The site on this target, a DUF6998 domain-containing protein from Actinomycetes, posed a problem of mixed chemistry. A binder had to cover an exposed tryptophan and a glycine-rich loop, which offered little besides backbone, while accommodating arginines and acidic side chains close by.

Target sequence: MAKIDFELGKLGVRDLLRLELAITAELRGRGLVRTNNKPLGDIAECVVWRARGGVLEPNSTKSHDITTVDGRRIQVKAMGGRAAGPAAKFSPFRSIDFDSAIFLVFDVDCELAEAYEVPAKSVCEQIRFVAHVNGRQPTLREVRALGTDVVDEIRTAYSGLDVDVV

Starting nanobody (VHH) sequence: QVQLQESGGGLVQAGGSLRLSCAASGTGFRINGMGWYRQAPGKEREFVAAIYASGSTRYADSVKGRFTISRDNAKNTVYLQMNSLKPEDTAVYYCAVAVRFLRTGEQNMYWGQGTQVTVSS

This is the structural model for those sequences.
């Protein structure tokens, strides 16, 4: 379990909300968070963008998150340590209109524990469409089986985020 | 403002070599990806090679094994070493640089002016 020297259990709800907003504002001030979504997903997109370059697509783009300098379209999915386990699910792909997906798994200390790249073809062929989520929703087990391990590349990009503070 | 300066083009005989350079200048941005495209007369611009911030590279099938992309991060410069050149490699070569502006987070692709490569038989 991540050891953060905050006594969160002693904070009232308003103070917990103010703390969450302050953390989000700091990350936004560093350019790591583009939306009001949960920070982990936005940070994961920045990490992959730092590793693979190109354009980080606007949130209105529904097919992919990043277009690389060579025109590859990449989707990014992230999972936090408290959710991790082989049966844990990433958010669904509602379209396969991309070239590959990169999956990041963070541990409870917010370190990058695992990262995999899975071609869109493998998502299409090996991850079943599930009607009630209107998409293909991979588990961590499936990603581990199908993906190419890219953790060293992505971890280097993650470690470099603090260097870009202006 | 991002400014790109390409160099290294020219005329070469088939089987020869050329080295292209593209230097990016300016402040307030990060370069996350660099690459080369080319456009032959009467054809659409096509991808040649890319190098990511991670150091990973990609090549078009038509140049794989003959061309090598590299970058010098201290100089914000990308290189394309072109060996075993063929008349089919004749084109204007453009560098492409993906940037993110640090203050605003805005992102864009910037293109060089192009440098002519002509491979005679």
């Amino acid at each position: 379990m991540a050891k953060i020297d905050f006594e969160l259990g002693k904070l009232g709800v308003r103070d917990l909300l103010r703390l969450e907003l302050a953390i989000t504002a700091e990350l936004r001030g560093r350019g790591l968070v583009r939306t009001n979504n949960k920070p982990l997903g936005d940070i994961a997109e920045c990490v992959v963008w730092r590793a693979r370059g190109g354009v980080l697509e606007p949130n209105s783009t529904k097919s992919h998150d990043i277009t690389t300098v060579d025109g590859r379209r990449i989707q990014v999915k992230a999972m936090g340590g408290r959710a991790a386990g082989p049966a844990a699910k990433f958010s669904p792909f509602r379209s396969i209109d991309f070239d590959s997906a990169i999956f990041l798994v963070f541990d409870v200390d917010c370190e990058l524990a695992e990262a995999y790249e899975v071609p869109a073809k493998s998502v299409c062929e090996q991850i079943r469409f599930v009607a009630h989520v209107n998409g293909r929703q991979p588990t961590l087990r499936e990603v581990r089986a199908l993906g190419t391990d890219v953790v060293d590349e992505i971890r280097t990009a993650y470690s470099g985020l603090d260097v870009d503070v202006v | 403002q991002v400014q790109l300066q390409e160099s290294g083009g020219g005329l070469v005989q088939a089987g020869g070599s050329l080295r292209l350079s593209c230097a990016a200048s300016g402040t307030g941005f990060r370069i996350n990806g660099m690459g080369w495209y080319r456009q032959a007369p009467g054809k659409e611009r096509e991808f040649v090679a890319a190098i990511y911030a991670s150091g990973s590279t990609r090549y078009a099938d038509s140049v794989k094994g003959r061309f090598t992309i590299s970058r010098d991060n201290a100089k914000n410069t990308v290189y394309l070493q072109m060996n075993s050149l063929k008349p089919e490699d004749t084109a204007v070569y453009y560098c492409a640089v993906a940037v993110r502006f640090l203050r605003t987070g805005e992102q864009n692709m910037y293109w060089g002016q192009g440098t002519q490569v002509t491979v005679s038989s």

Every structure and every reported effect on binding came from computation, not from experiment. Residues were numbered sequentially along each chain, not by an antibody scheme. Each round mutated the nanobody's parent sequence, meaning the best design up to that point, and was compared with it.

In round 1, the variant with serine in place of Gly33 looked, in the model, like a worse binder than the parent sequence. This CDR1 glycine had only grazed the target's Gly53, Gly54 and Val69. The variant could not be placed reliably on the target, so the cause was unclear, and the mutation was dropped.

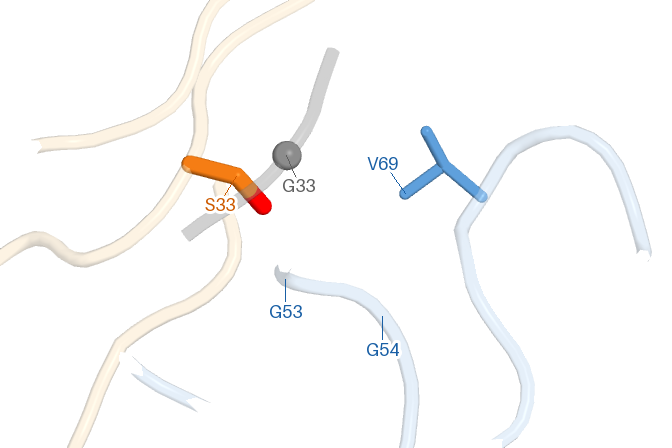
Serine in place of Gly33 near the target's Gly53, Gly54 and Val69, with old side chains gray, new ones orange and target residues blue. Dashes in these pictures mark polar contacts in a single prediction; only those that persist from model to model count as bonds in the text.

With arginine in place of Asn32 in round 2, predicted binding was reduced. The CDR1 asparagine had rested against the target's Trp49 and Gly53. No dependable pose emerged, though a long cation may have been unwelcome so near the target's Arg50. Asn32 stayed.

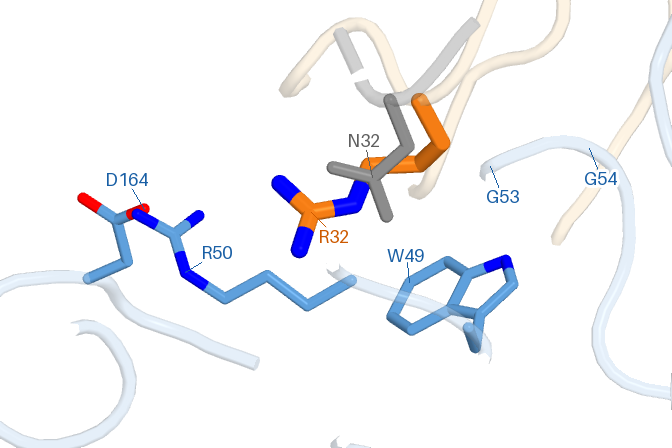
Arginine in place of Asn32, with the target's Trp49, Arg50, Gly53, Gly54 and Asp164.

Round 3 combined serine in place of Gly33 with glycine in place of Asn108, and modeling suggested that the binder gained affinity. Where glycine had scarcely reached, Ser33 hydrogen-bonded to the backbone of the target's Gly54 and packed against its Val69. Position 108, in CDR3, made no lasting contact in either form. Since serine alone had fared worse, Gly108 perhaps helped indirectly, by letting its loop settle differently. Both mutations entered the parent sequence.

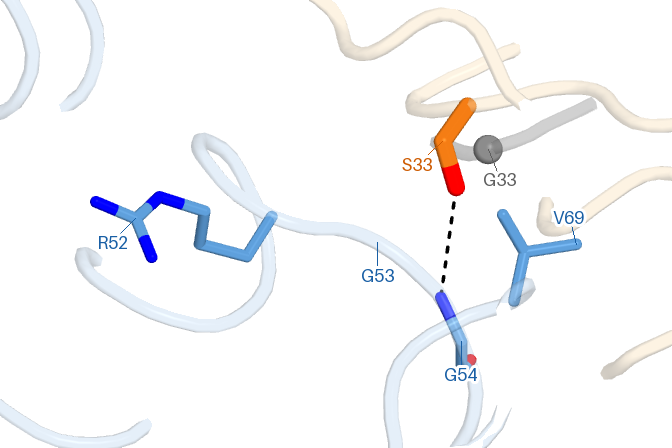
Serine in place of Gly33, with the target's Arg52, Gly53, Gly54 and Val69.

In round 4, valine in place of Ile31 was expected to strengthen binding. Neither residue kept steady contact with the target, but the hydrogen bond from the binder's Ser33 moved from the backbone of the target's Gly54 to that of Gly53. The smaller side chain may have adjusted how CDR1 sat, although the contacts did not really explain the gain. Val31 was kept.

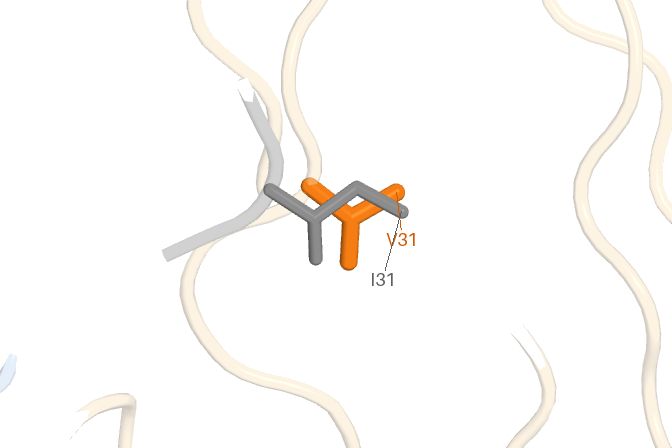
Valine in place of Ile31, with no target residue close enough to be drawn.

The round 5 variant, with serine in place of Asn32, looked like a weaker binder in the prediction. Like asparagine, serine packed against the target's Trp49 and Arg50 and hydrogen-bonded to the Trp49 backbone, and it added a bond to the backbone of the target's Gly53. However, the binder's Arg100 lost a salt bridge to the target's Asp164, along with its proximity to the like-charged Arg50. An extra hydrogen bond was evidently no guarantee of improvement, and Asn32 was retained.

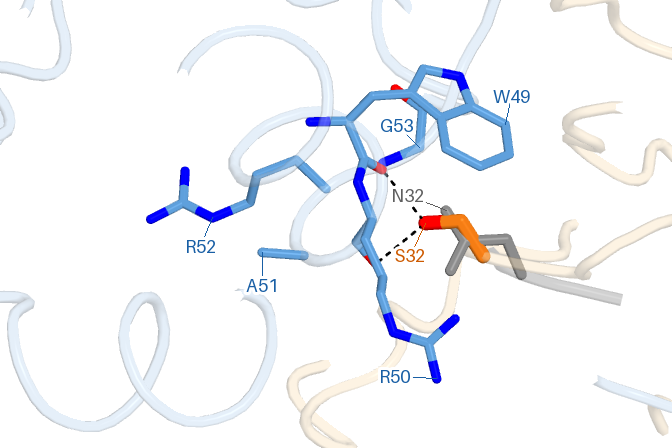
Serine in place of Asn32, with the target's Trp49, Arg50, Ala51, Arg52 and Gly53.

With glycine in place of Ser33 in round 6, modeled binding was diminished. Serine had bonded to the backbone of the target's Gly53 and packed against Gly53 and Val69, whereas glycine merely brushed that surface. The binder's Asn32 also lost its bond to the target's Trp49 backbone, and Arg100 its salt bridge. With Val31 and Gly108 present, the small hydroxyl side chain appeared to suit the target's exposed backbone, and Ser33 remained.

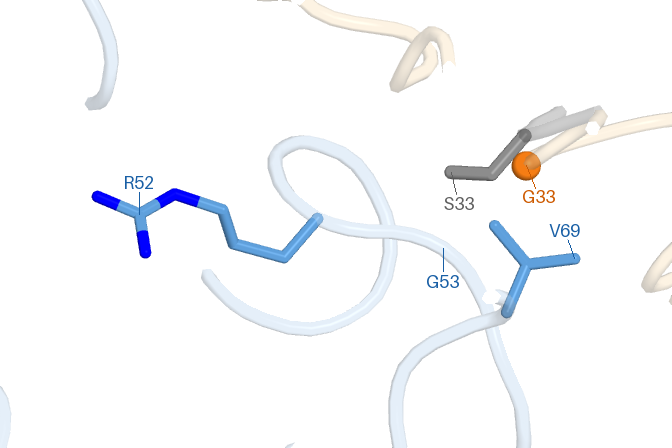
Glycine in place of Ser33, with the target's Arg52, Gly53 and Val69.

For round 7, modeling suggested that the binder retained its affinity with threonine in place of Gln107. This CDR3 glutamine had lain against the target's Trp49 and Leu56. Threonine kept the Trp49 contact and exchanged packing on Leu56 for a hydrogen bond to its backbone. The binder's Arg100 again lost its salt bridge, this time at no net cost, which cast doubt on that bridge as the explanation for earlier losses. The parent sequence was unchanged.

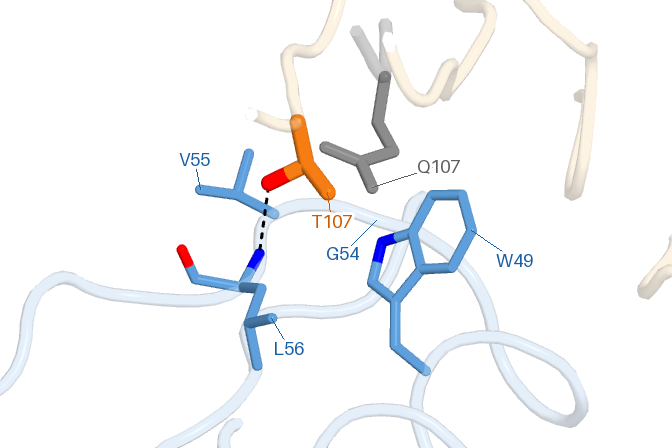
Threonine in place of Gln107, with the target's Trp49, Gly54, Val55 and Leu56.

In round 8, arginine in place of Ala53 was predicted to weaken binding greatly. The CDR2 alanine had sat just within reach of the target's Arg50 and Ala51. The variant had no credible pose, but repulsion between the new arginine and the target's Arg50 was a plausible cause. It was discarded.

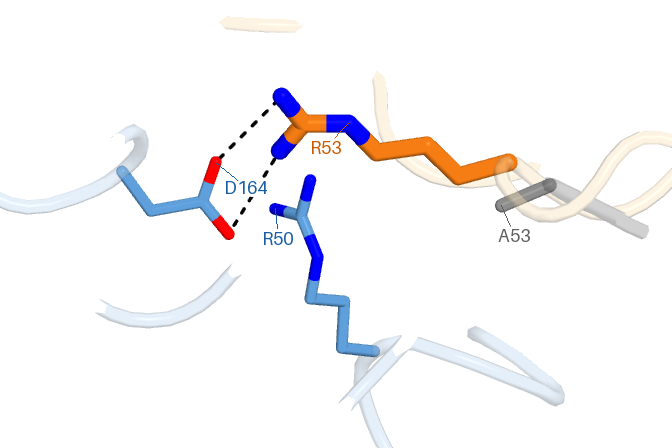
Arginine in place of Ala53, with the target's Arg50 and Asp164.

With glutamine in place of Arg58, the round 9 variant looked like a far worse binder in the model. This CDR2 arginine had formed a salt bridge with the target's Asp70 and packed against both Asp70 and the like-charged Arg72. Neutral glutamine could not supply that bridge, and its binding mode was left unresolved. Arg58 stayed.

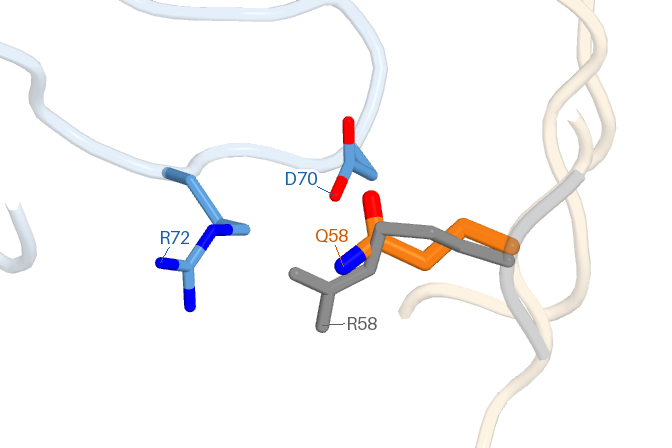
Glutamine in place of Arg58, laid onto the earlier design's pose, with the target's Asp70 and Arg72.

With lysine in place of Arg58 and phenylalanine in place of Arg100 in round 10, computed binding was sharply reduced. Arg100, in CDR3, had lain against the target's Trp49 and paired with its Asp164. Lysine preserved the charge at position 58 but lacked the flat guanidinium group that may have fitted between the target's Asp70 and Arg72. No reliable pose was found, the blame could not be divided, and neither mutation was kept.

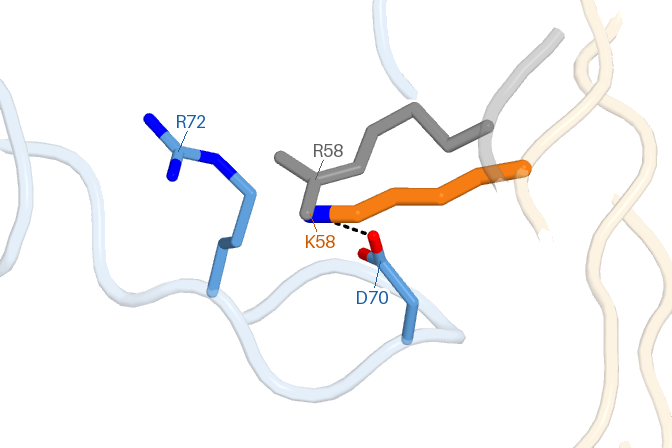
Lysine in place of Arg58, with the target's Asp70 and Arg72.

Round 11 paired leucine in place of Ser54 with threonine in place of Gln107, and modeling suggested a gain in affinity. The CDR2 serine had touched the target's Glu153, whereas leucine packed against its Ala51, Thr156 and Ala157, a helical patch rich in methyl groups. Thr107 held the packing on the target's Trp49 and Leu56 and added a bond to the Leu56 backbone. In CDR1, Asn32 lost its bond to the target's Trp49, and Ser33 switched back to the target's Gly54. Because threonine alone had been neutral on the same parent sequence, leucine's nonpolar packing was the likelier source of the gain. Both were carried forward.

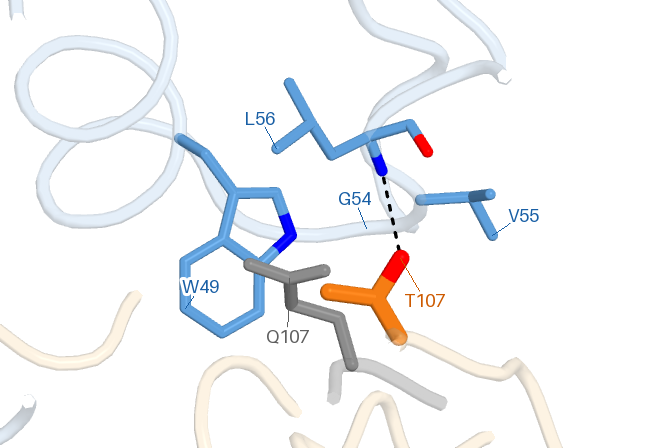
Threonine in place of Gln107, with the target's Trp49, Gly54, Val55 and Leu56.

In round 12, tryptophan in place of Thr107 was expected to weaken binding severely. Threonine had fitted against the target's Trp49 and Leu56 while bonding to the Leu56 backbone. The variant gave no trustworthy pose; the indole was probably too bulky for a spot that had accepted glutamine and threonine. Thr107 was retained.

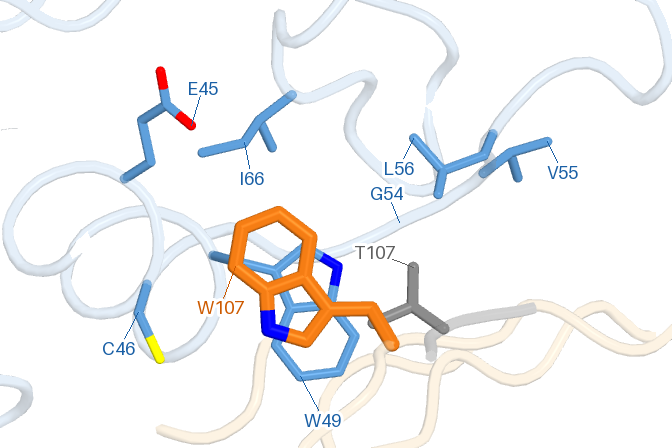
Tryptophan in place of Thr107, with target residues including Trp49, Val55, Leu56 and Ile66.

The round 13 variant, with isoleucine in place of Val99, looked neither better nor worse in predicted binding. Both CDR3 residues only skimmed the target's Trp49, so the added carbon apparently found nothing to cover. The binder's Ser33 lost its bond to the target's Gly54 without a net penalty. The parent sequence stood.

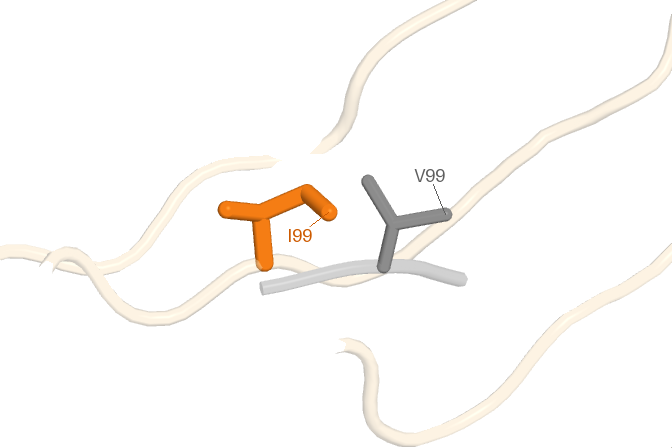
Isoleucine in place of Val99, with no target residue close enough to be drawn.

With phenylalanine in place of Tyr52 and leucine in place of Arg100 in round 14, predicted binding declined. The CDR2 tyrosine had packed against the target's Arg52 and Asp70 and hydrogen-bonded to Asp70. Phenylalanine, lacking the hydroxyl, left Asp70 and lay against the target's Arg52 and Val69. Leu100 touched the target's Trp49 as arginine had. The missing hydrogen bond was a reasonable suspect, but neither mutation was tested alone, and both were dropped.

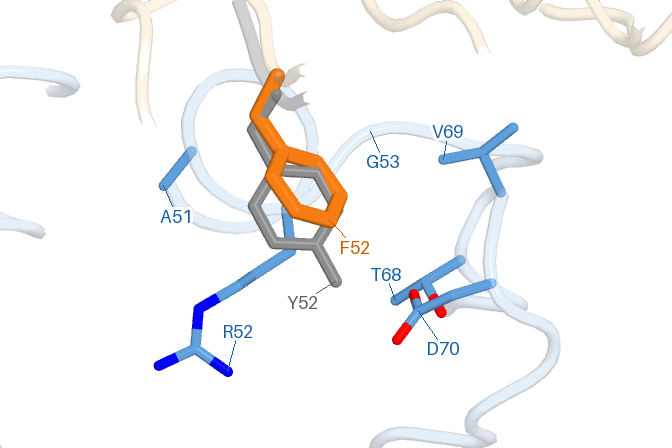
Phenylalanine in place of Tyr52, with target residues including Arg52, Val69 and Asp70.

In round 15, modeling suggested that the binder lost much of its affinity with lysine in place of Arg30 and glutamate in place of Leu54. The CDR1 arginine's salt bridge to the target's Asp164 disappeared, and lysine found no steady partner. Glutamate kept the target's Thr156 but gave up Ala51 and Ala157, possibly because a carboxylate suited neither that nonpolar patch nor the nearby Glu153. The binder's Ser33 also left the target's Val69, while its Met109 gained contact with the target's Gly54. The pair was rejected.

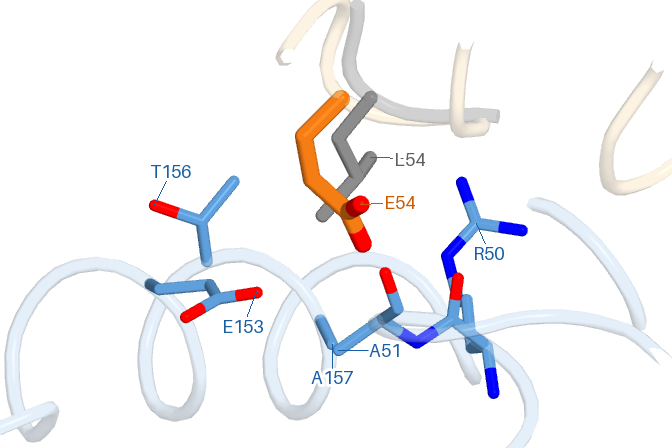
Glutamate in place of Leu54, with the target's Arg50, Ala51, Glu153, Thr156 and Ala157.

In round 16, leucine in place of Ala53 was predicted to strengthen binding. Alanine had hardly reached the target's Arg50, but leucine packed against it. An uncharged side chain could presumably use the hydrocarbon stretch of that arginine without the repulsion suspected in round 8. The gain came despite the loss of the salt bridge between the binder's Arg30 and the target's Asp164, suggesting that this bridge was dispensable. Leu53 joined the parent sequence.

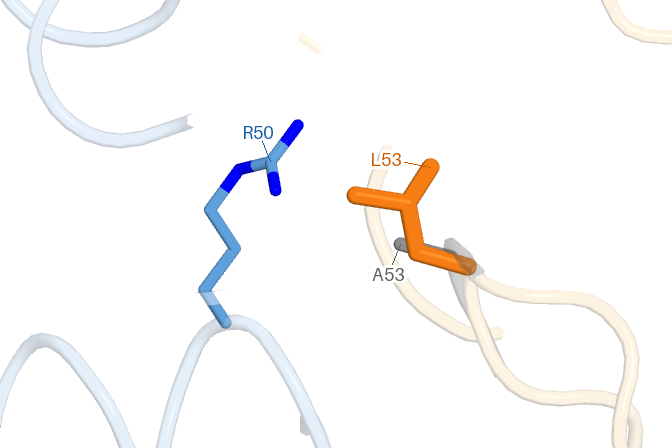
Leucine in place of Ala53, with the target's Arg50.

The round 17 variant, with lysine in place of Leu54 and alanine in place of Arg100, looked like a much poorer binder in the model. Lysine kept contact with the target's Thr156 but lost Ala157, while Ala100 still touched the target's Trp49. A charge at position 54 had again accompanied a large loss, although the shortened side chain at position 100 could have contributed. Neither was adopted.

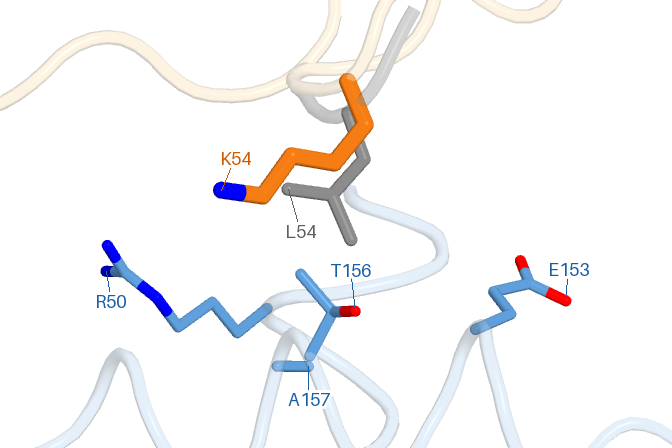
Lysine in place of Leu54, with the target's Arg50, Glu153, Thr156 and Ala157.

With histidine in place of Tyr52 and phenylalanine in place of Leu54 in round 18, modeled binding fell steeply. Histidine abandoned the target's Asp70, bonding to the backbone of its Arg50 and Ala51 and packing along its Ala51, Arg52 and Gly53. Phenylalanine left the target's Thr156 and Ala157 for Arg50, which the binder's Leu53 no longer touched. CDR1 contacts rearranged too, and Arg30 regained its salt bridge. The new contacts apparently could not replace the original CDR2 fit, and both mutations were discarded.

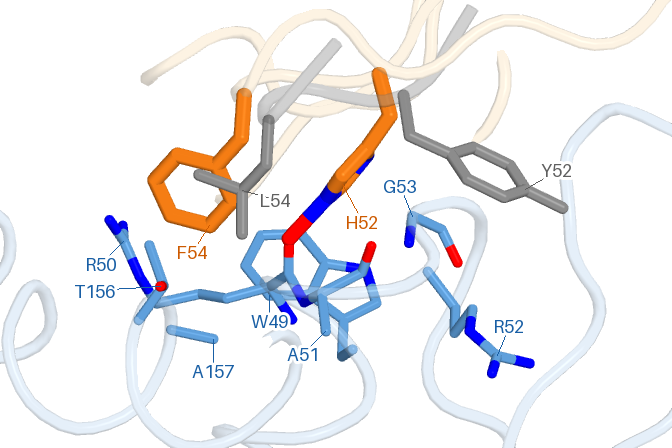
Histidine in place of Tyr52 and phenylalanine in place of Leu54, with target residues including Arg50, Ala51, Arg52, Thr156 and Ala157.

The best design overall came from round 16 and carried Val31, Ser33, Leu53, Leu54, Thr107 and Gly108. It was predicted to bind far better than the starting nanobody, with moderate confidence in the modeled interface.

Final sequence: QVQLQESGGGLVQAGGSLRLSCAASGTGFRVNSMGWYRQAPGKEREFVAAIYLLGSTRYADSVKGRFTISRDNAKNTVYLQMNSLKPEDTAVYYCAVAVRFLRTGETGMYWGQGTQVTVSS

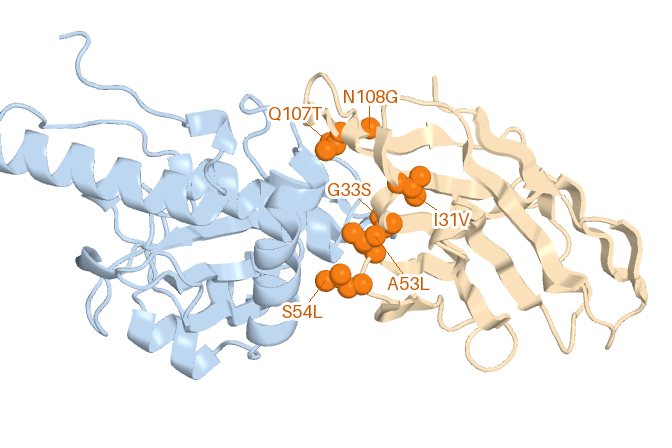
The final complex, with the target pale blue, the binder pale orange and side chains that differ from the start as orange spheres.

The predictions favored a CDR2 with both polar and nonpolar anchors. The binder's Tyr52 and Arg58 supplied a hydroxyl and a guanidinium to the target's Asp70, while leucines at binder positions 53 and 54 covered the target's Arg50 and its Thr156 and Ala157. Along the target's stretch from Trp49 to Leu56, they favored modest polar side chains able to bond to backbone: Asn32, Ser33 when accompanied by Gly108, and threonine or glutamine at 107. Val31 and Gly108 seemed to help indirectly. The binder's Arg100 lay on the target's Trp49, and its Tyr37, Phe47 and Met109 met the target's Val69 and Asp70, though none was varied alone.

The predictions argued against arginine at binder positions 32 and 53, tryptophan at 107 and the loss of Arg58. Less firmly, since these mutations came in pairs, they also disfavored a charged or aromatic residue at 54 and the replacement of Tyr52 or Arg100. Salt bridges to the target's Asp164 appeared optional.